Reshaping a minibinder against N(4)-acetylcytidine amidohydrolase

The surface that the binder covers on N(4)-acetylcytidine amidohydrolase from Serratia proteamaculans has aromatic and aliphatic side chains lying among charged ones. It takes in an acidic loop, parts of several strands, and the end of a helix with the loop that follows. A minibinder of 93 residues meets it mainly through two helices. Every structure described here, and every gain, loss or tie, is estimated by computation rather than measured.

Target sequence: MSREITFFSRFEQDILAGRKTITIRDASESHFQPGEVLRVSRNEDNVFFCQIEVLSVTPVRLDGLTEQHARQENMSLGELKQVIKEIYPGLDELFVITFAKR

Starting binder sequence: MVELEGEKSPRFKMLVEPAETIVKRLGDYMRVRRAILRREGNKWILTLEVEARRKGKRRRYTVSEDVSGDSIYRIARRLRKALQELKEKIERE

A model of the two together, with the target as the first chain:
């Protein structure tokens, strides 16, 4: 699997400033390991903008999402849960990736 | 300003914003004019109406994508590919 990950461009400044330190992904992006350094690109144009170090990858259920998770996604907890249900219907397990900008 | 039609949900906003960004980065002569999210059978379909102003003419095109049951990042990647193909088609005209 590649040592690459993308974020939407609206998160670029939050990542560079250290304000965004988590992302929530499905199993297809759950293979990263603590200590791994990833190249980060904007999803919209695939342009590289920084590197991050993975600190942890933790499984979570939809009911286990918190207000802190939602703040990191710039939405309310209710909105976050709704988005996840609509995009990942029937998905039982999500993964919280915690990271630090290098 | 993008005109929004269909389901008004957080998911709709999460899909439209990257689409607008993609189009803006592809060309300053293109913009998303309207975005429509509709359920079609067992699928959610996002349709984007893209307006292109080129060579003194204004034309509108549509791009549609199945946005059901997939990572929003993979959906955005598929949208980028479809919009790039649209851009290339427009520029051949």
């Amino acid at each position: 699997m590649s040592r690459e990950i993308t974020f939407f461009s609206r998160f670029e400044q939050d990542i560079l400033a250290g304000r965004k330190t988590i992302t929530i992904r499905d199993a297809s992006e759950s293979h990263f390991q603590p200590g791994e350094v990833l190249r980060v690109s904007r999803n919209e144009d695939n342009v590289f903008f920084c590197q991050i170090e993975v600190l942890s990858v933790t499984p979570v259920r939809l009911d286990g999402l918190t207000e802190q998770h939602a703040r990191q996604e710039n939405m309310s907890l209710g909105e976050l849960k709704q988005v996840i249900k609509e995009i990942y219907p029937g998905l039982d397990e999500l993964f919280v990736i915690t990271f630090a900008k290098r | 300003m993008v005109e929004l039609e269909g389901e008004k949900s957080p998911r709709f906003k999460m899909l439209v914003e990257p689409a607008e960004t993609i189009v803006k980065r592809l060309g300053d002569y293109m913009r998303v004019r309207r975005a429509i999210l509709r359920r079609e059978g067992n699928k959610w379909i996002l349709t984007l109406e893209v307006e292109a102003r080129r060579k003194g003419k204004r034309r509108r095109y549509t791009v549609s994508e199945d946005v059901s049951g997939d990572s929003i990042y993979r959906i955005a990647r598929r949208l980028r590919k479809a919009l790039q193909e649209l851009k290339e088609k427009i520029e051949r005209e």

The binder's first helix runs from the target's V83 and E86, past F8, to the acidic loop at E44 and D45. Its second helix also covers the target's F8 and reaches D26 and N46. Each mutant is made from the best design so far and compared with it, and all swaps are in the binder.

The first mutant swaps R to Q at position 25, in the first helix, where the arginine forms a salt bridge with the target's D45 and lies against the like-charged R42. It comes out far behind in the prediction. No reliable placement on the target emerges, which suggests that a long, positive side chain beside D45 is worth any repulsion from R42.

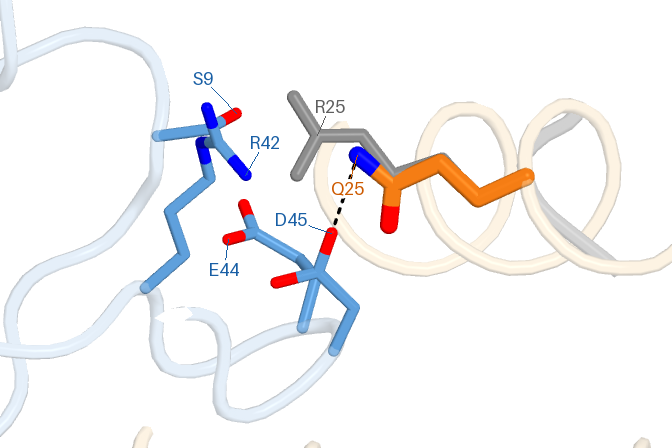
R to Q at position 25, with the old side chain in gray, the new one in orange, and target residues S9, R42, E44 and D45 in blue. Only one of the repeated predictions is pictured each time, with dashes for its possible hydrogen bonds; the discussion ignores those that don't recur across predictions.

The next pairs R to E at position 53, a strand site with no lasting target contact, with A to G at position 76, where the second helix rests on the target's F8. It scores far below the starting design, and its docking is uncertain. Either the charge reversal or the lost methyl group could be responsible.

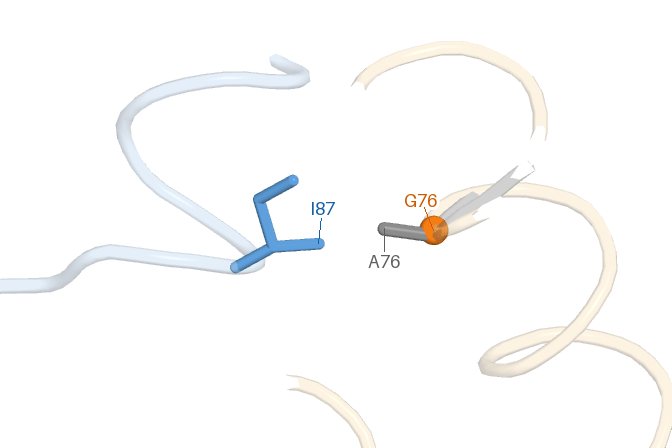
A to G at position 76 near the target's I87, with the old binder overlaid on the new pose.

Just before the second helix, a loop serine touches the target's Y88. Swapping it, S to W at position 71, leaves the prediction about level. The tryptophan spreads over the target's I24, R25, D26, I84, I87 and Y88 and adds hydrogen bonds, but the binder's R74 lets go of the target's D26 and S28. Gains and losses may cancel, and the serine stays.

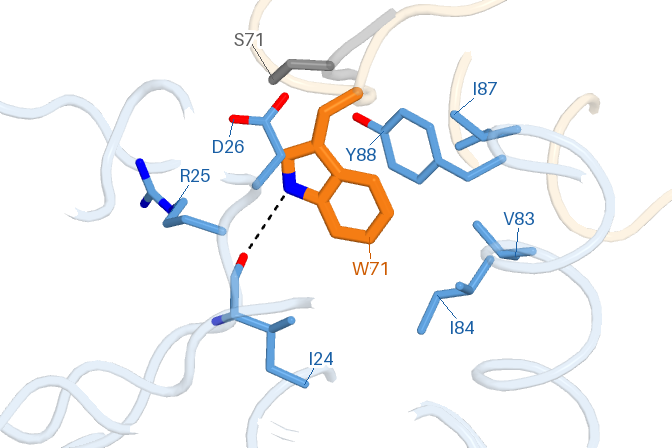
S to W at position 71 among target residues including I24, R25, D26 and Y88.

R to Y at position 80 replaces a second-helix arginine that hydrogen-bonds to the backbone of the target's E44 and lies along D45 and N46. The mutant scores below the starting design. Its position on the target is unresolved, but a rigid, neutral ring plausibly suits this acidic loop less well than a flexible, positive side chain.

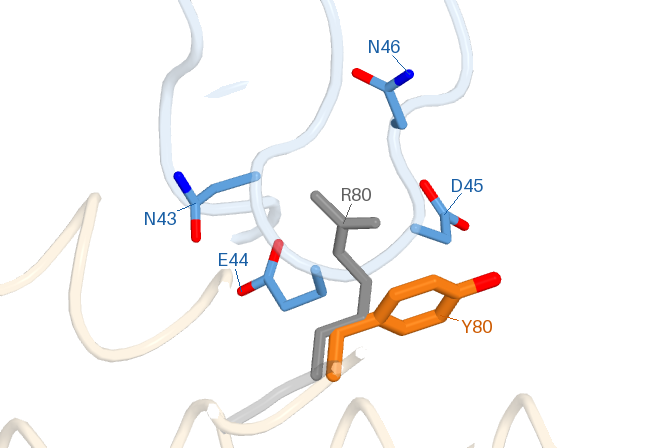
R to Y at position 80 beside the target's N43, E44, D45 and N46.

In the same helix, R to K at position 74 alters a residue that makes a salt bridge with the target's D26 and a hydrogen bond with S28. This mutant falls far behind in the prediction and has no dependable pose. Since lysine keeps the charge, the likely loss is arginine's broad guanidinium group, which can engage two partners at once.

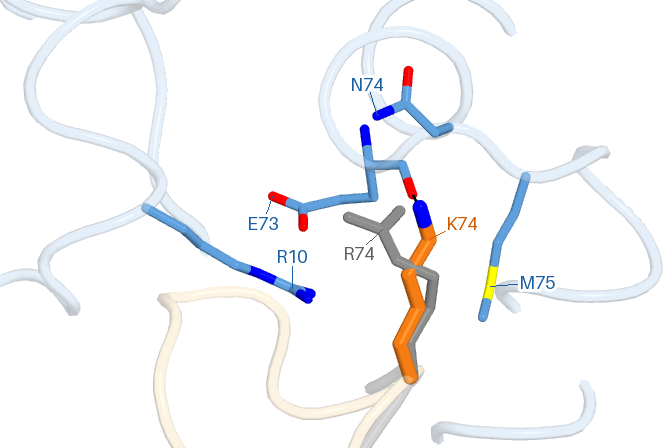
R to K at position 74 with the target's R10, E73, N74 and M75, the old binder overlaid on the new pose.

K to E at position 24 reverses the charge of a first-helix residue that has no regular partner on the target. The result scores far below the starting design, with no clear binding arrangement. Direct contacts do not explain this, although extra negative charge may be unwelcome on a helix that approaches an acidic loop.

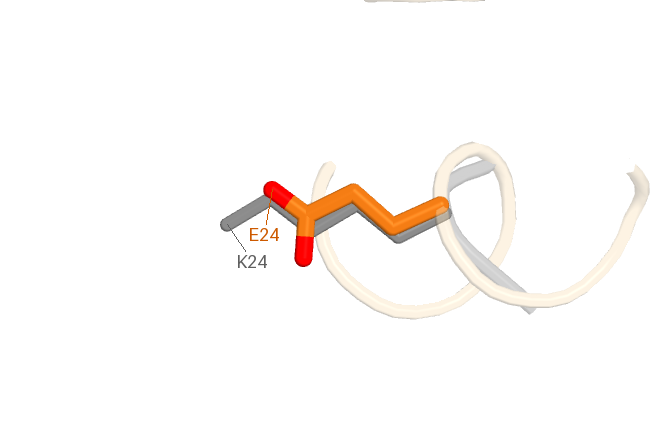
K to E at position 24, with the old binder overlaid on the new pose and no target residue near enough to draw.

P to Y at position 18 changes a first-helix proline that sits against the target's F8. The prediction puts this mutant far behind and cannot place it with confidence. Tyrosine may simply be too large for the space beside F8.

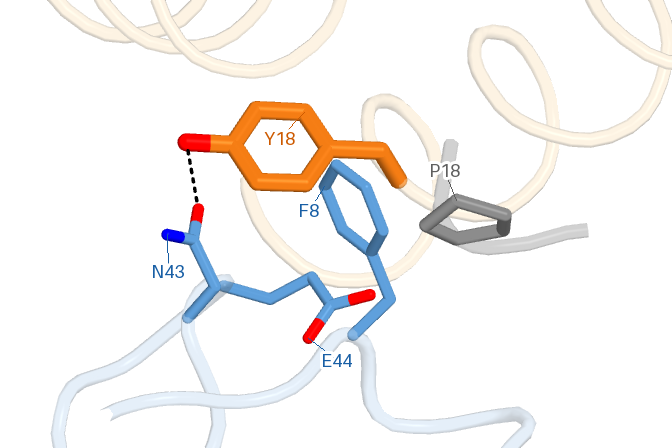
P to Y at position 18 beside the target's F8, N43 and E44.

Three swaps then come together: M to V at position 14, which touches the target's V83; G to E at position 69, which grazes P89; and S to M at position 71, next to Y88. The mutant scores about even with the starting design and is not kept. Valine still meets V83, the glutamate's backbone hydrogen-bonds to that of the target's I87, and methionine adds contact with the target's R25 and D26. The binder's R80 loses its hydrogen bond to the target's E44, and wider contact again brings no predicted advantage.

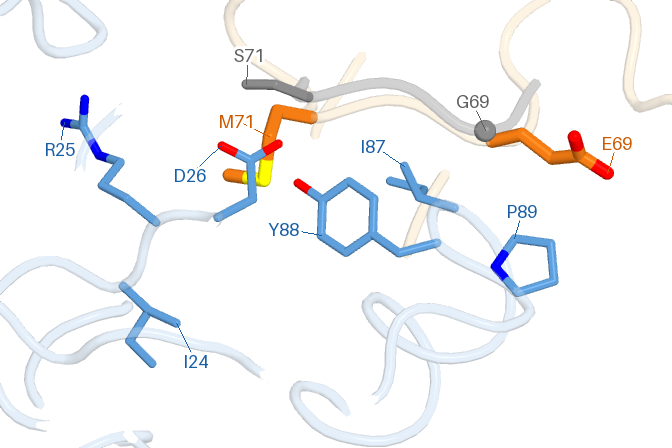
S to M at position 71 and G to E at position 69, with target residues including R25, D26, I87, Y88 and P89.

I to S at position 22 replaces a first-helix isoleucine that leans on the target's E44. This mutant comes out ahead in the prediction and becomes the best design so far. Serine keeps the contact and hydrogen-bonds to the E44 backbone, while the binder's R80 gives up its own bond there and P18 now reaches E44. A small hydroxyl-bearing side chain seems to match this polar loop better than a branched hydrocarbon.

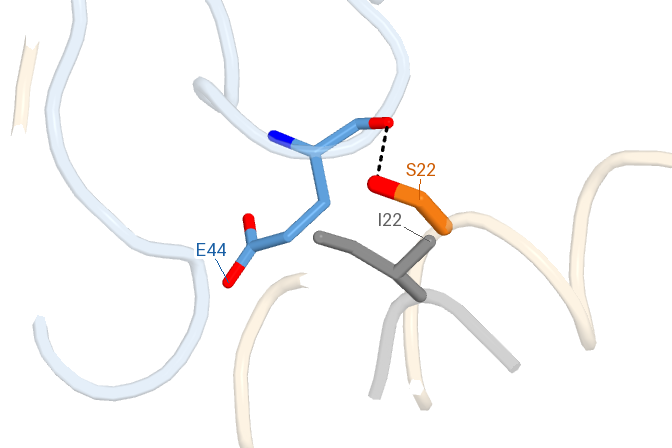
I to S at position 22 beside the target's E44.

With S22 in place, the next mutant combines P to R at position 10, T to D at position 21 and I to L at position 72. On the target, the proline touches E86, the threonine E44, and the isoleucine F8, E86 and I87. It scores below the best design so far. Arginine adds contact with the target's Q82, leucine loses F8, and aspartate hydrogen-bonds to S9 but sits close to the negative E44. That repulsion is a plausible cost, though the swaps cannot be separated.

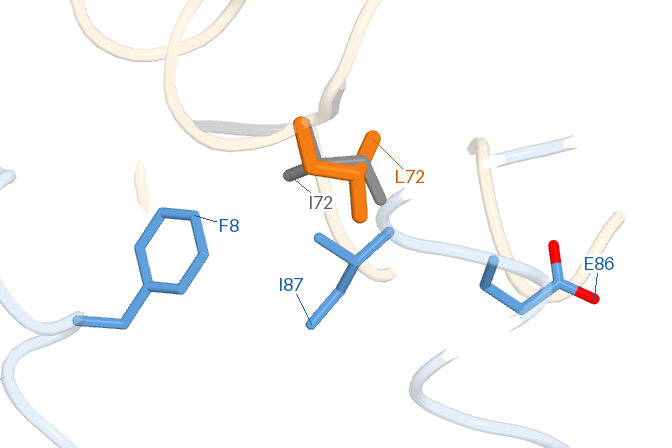
I to L at position 72 with the target's F8, E86 and I87.

Another mutant joins P to R at position 10, beside the target's E86, with A to G at position 76, which rests on F8. It comes out far ahead in the prediction, and both swaps are carried forward. The arginine lies along the target's Q82 and E86, while the glycine only brushes N43. The binder's Y73 gains a backbone hydrogen bond with N43 and its R80 reaches N46, although its R11 loses a hydrogen bond to E86. Removing the methyl group may let the second helix settle nearer the acidic loop. Each swap has already appeared in a mutant that fell behind, so a combination's result is a poor verdict on its parts.

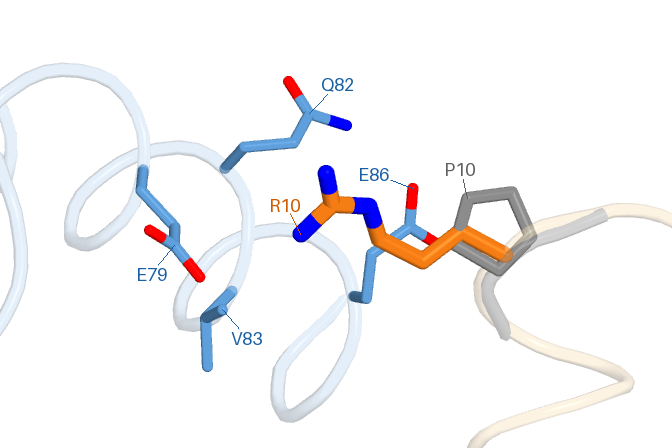
P to R at position 10 with the target's E79, Q82, V83 and E86.

Next come S to N at position 64, on a strand without sustained target contact; I to L at position 72, against the target's F8 and I87; and R to G at position 74, the partner of its D26 and S28. Together they score below the best design so far. Leucine retains F8 this time and asparagine finds no partner, so the loss of the binder's R74 salt bridge and hydrogen bond is the likeliest cause.

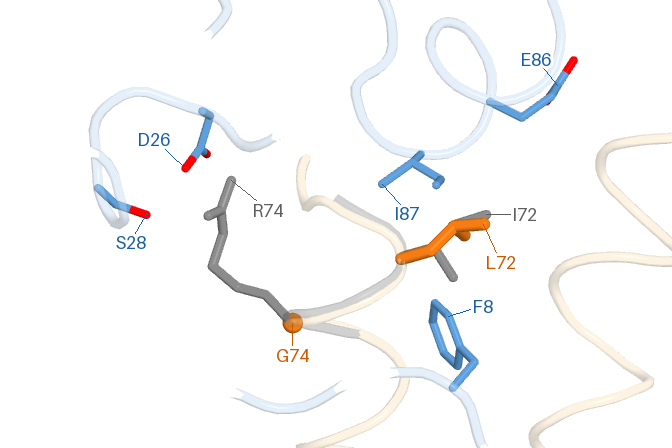
I to L at position 72 and R to G at position 74, with the target's F8, D26, S28, E86 and I87.

Along the first helix, R to K at position 11, M to K at position 14 and S to N at position 22 are made together. The arginine hydrogen-bonds to the backbone of the target's E86 and touches P89, the methionine covers E86 and I87, and the serine bonds to the E44 backbone. The mutant lands far behind in the prediction, without a trustworthy pose. Several attachments are disturbed at once, and no single swap can be blamed.

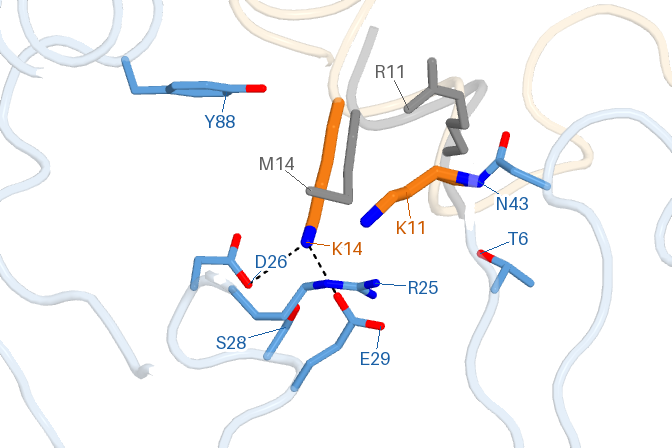
R to K at position 11 and M to K at position 14, the old binder overlaid on the new pose, with target residues including R25, D26 and Y88.

T to N at position 21 and R to N at position 25 alter the threonine on the target's E44 and the arginine against R42 and D45. This pair scores far below the best design so far, and the docking is again doubtful. The result fits a need for arginine at position 25, although the other swap may contribute.

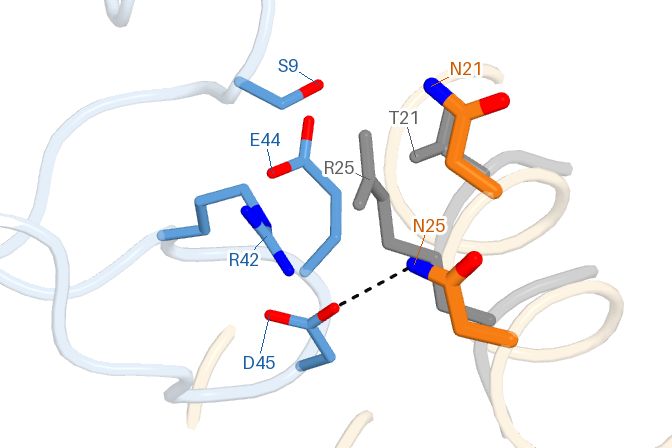
R to N at position 25 and T to N at position 21, with the target's S9, R42, E44 and D45.

P to I at position 18, where proline meets the target's F8 and E44, is combined with K to R at position 57 and L to F at position 83, both outside the interface. The mutant edges slightly ahead in the prediction, and all three swaps are kept. Isoleucine holds F8 but leaves E44. The binder's L26 now touches the target's D45, its I72 reaches E86, and its Y73 hydrogen-bonds to the target's R25. A medium-sized hydrophobic residue may fit where tyrosine does not, but the small gain belongs to the group.

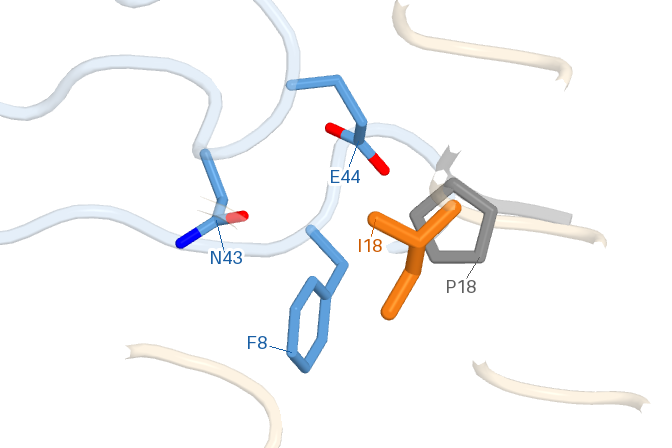
P to I at position 18 beside the target's F8, N43 and E44.

M to G at position 1, G to S at position 27 and D to S at position 28 all affect loop residues with no persistent target contact. The prediction is essentially unchanged, and the swaps are not retained. The new residues also stay clear of the target, though the binder's R11 gains a backbone hydrogen bond with the target's E86.

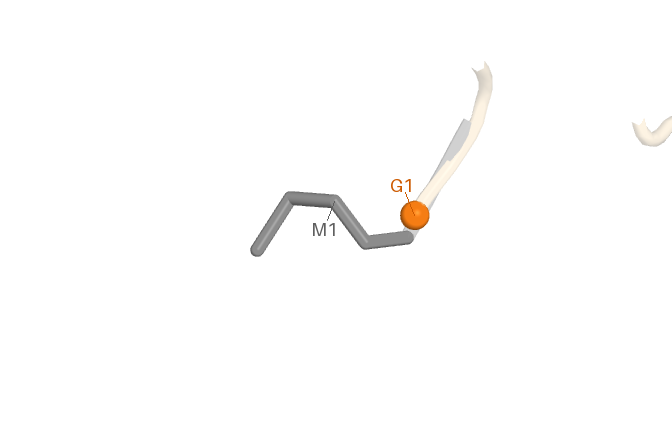
M to G at position 1, with no target residue near enough to draw.

M to G at position 1 returns with I to V at position 90, a second-helix site that likewise lies off the interface. This mutant roughly ties with the best design so far, which stands. Neither new residue engages the target, and the binder's R11 loses its packing against the target's E86 at no evident cost.

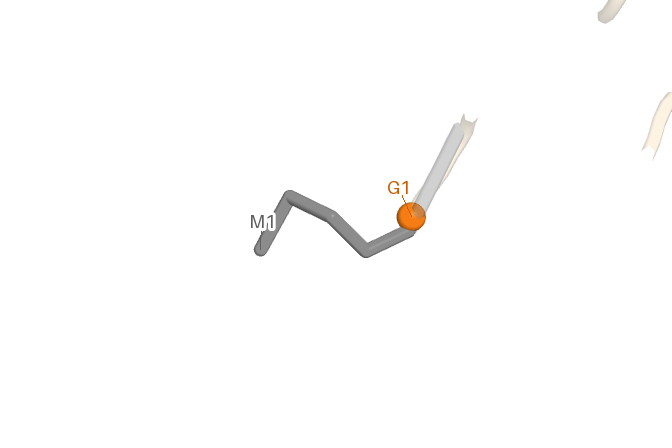
M to G at position 1, shown without target residues because none lies close by.

R to P at position 10 and F to L at position 83 undo two earlier swaps, removing an arginine that touches the target's Q82 and E86 and a phenylalanine with no target partner. The mutant scores about the same and is not adopted. Proline contacts only E86, and the binder's L26 leaves the target's D45. Both reverted residues thus appear dispensable, which points indirectly to the binder's G76 as a source of the earlier large gain.

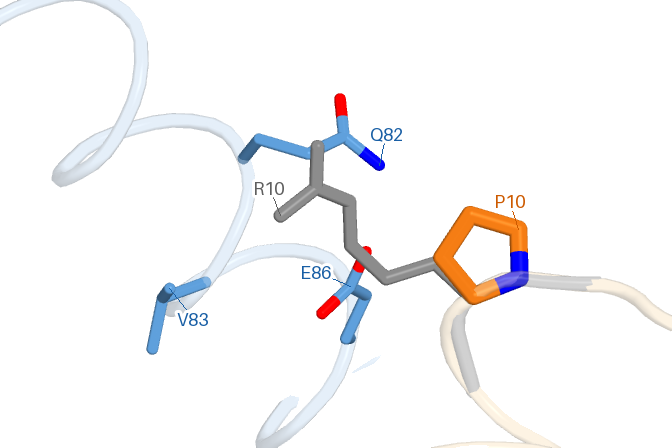
R to P at position 10 with the target's Q82, V83 and E86.

M to Q at position 14 and R to W at position 25 replace the methionine on the target's E86 and the arginine beside R42 and D45. The mutant comes out far behind in the prediction and has no convincing placement. The two effects are inseparable, but a bulky neutral ring is probably another poor substitute for this arginine.

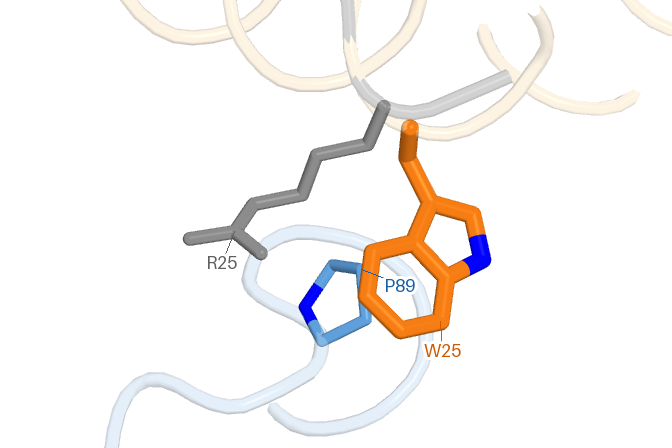
R to W at position 25 with the target's P89, the old binder overlaid on the new pose.

The best design overall carries R10, I18, S22, R57, G76 and F83 as its changes from the start. It scores far above the starting design, and its interface is predicted with confidence.

Final binder sequence: MVELEGEKSRRFKMLVEIAETSVKRLGDYMRVRRAILRREGNKWILTLEVEARRKGRRRRYTVSEDVSGDSIYRIGRRLRKAFQELKEKIERE

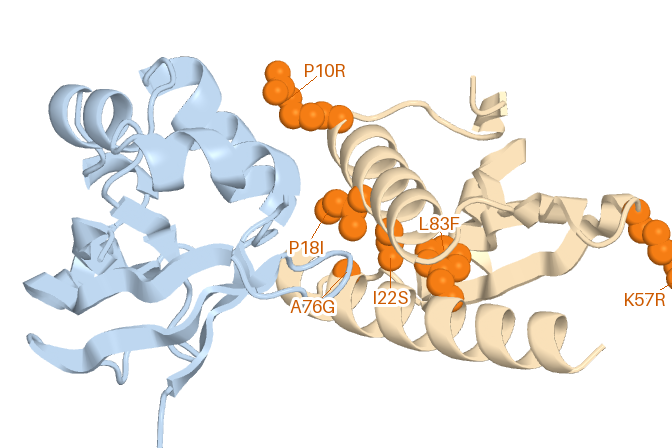
The final complex, with the target in pale blue, the binder in pale orange, and side chains that differ from the start as orange spheres.

Against this target, the predictions favor a binder that covers F8, I87 and Y88 with hydrophobic and aromatic side chains, here I18, I72 and Y73. At the target's acidic loop they favor a small hydrogen-bonding residue at binder position 22 and arginines at 25 and 80, with glycine at 76 apparently helpful in that setting. They also favor arginine at 74, facing the target's D26 and S28, where lysine's charge alone is not enough. The binder's R11 and M14 cover the region around the target's E86, although neither is tested alone. The predictions weigh against replacing the arginines at 25, 74 or 80, putting tyrosine at 18, or adding negative charge at 24 and possibly 21. Extra bulk at 71 adds contacts without improving predicted binding.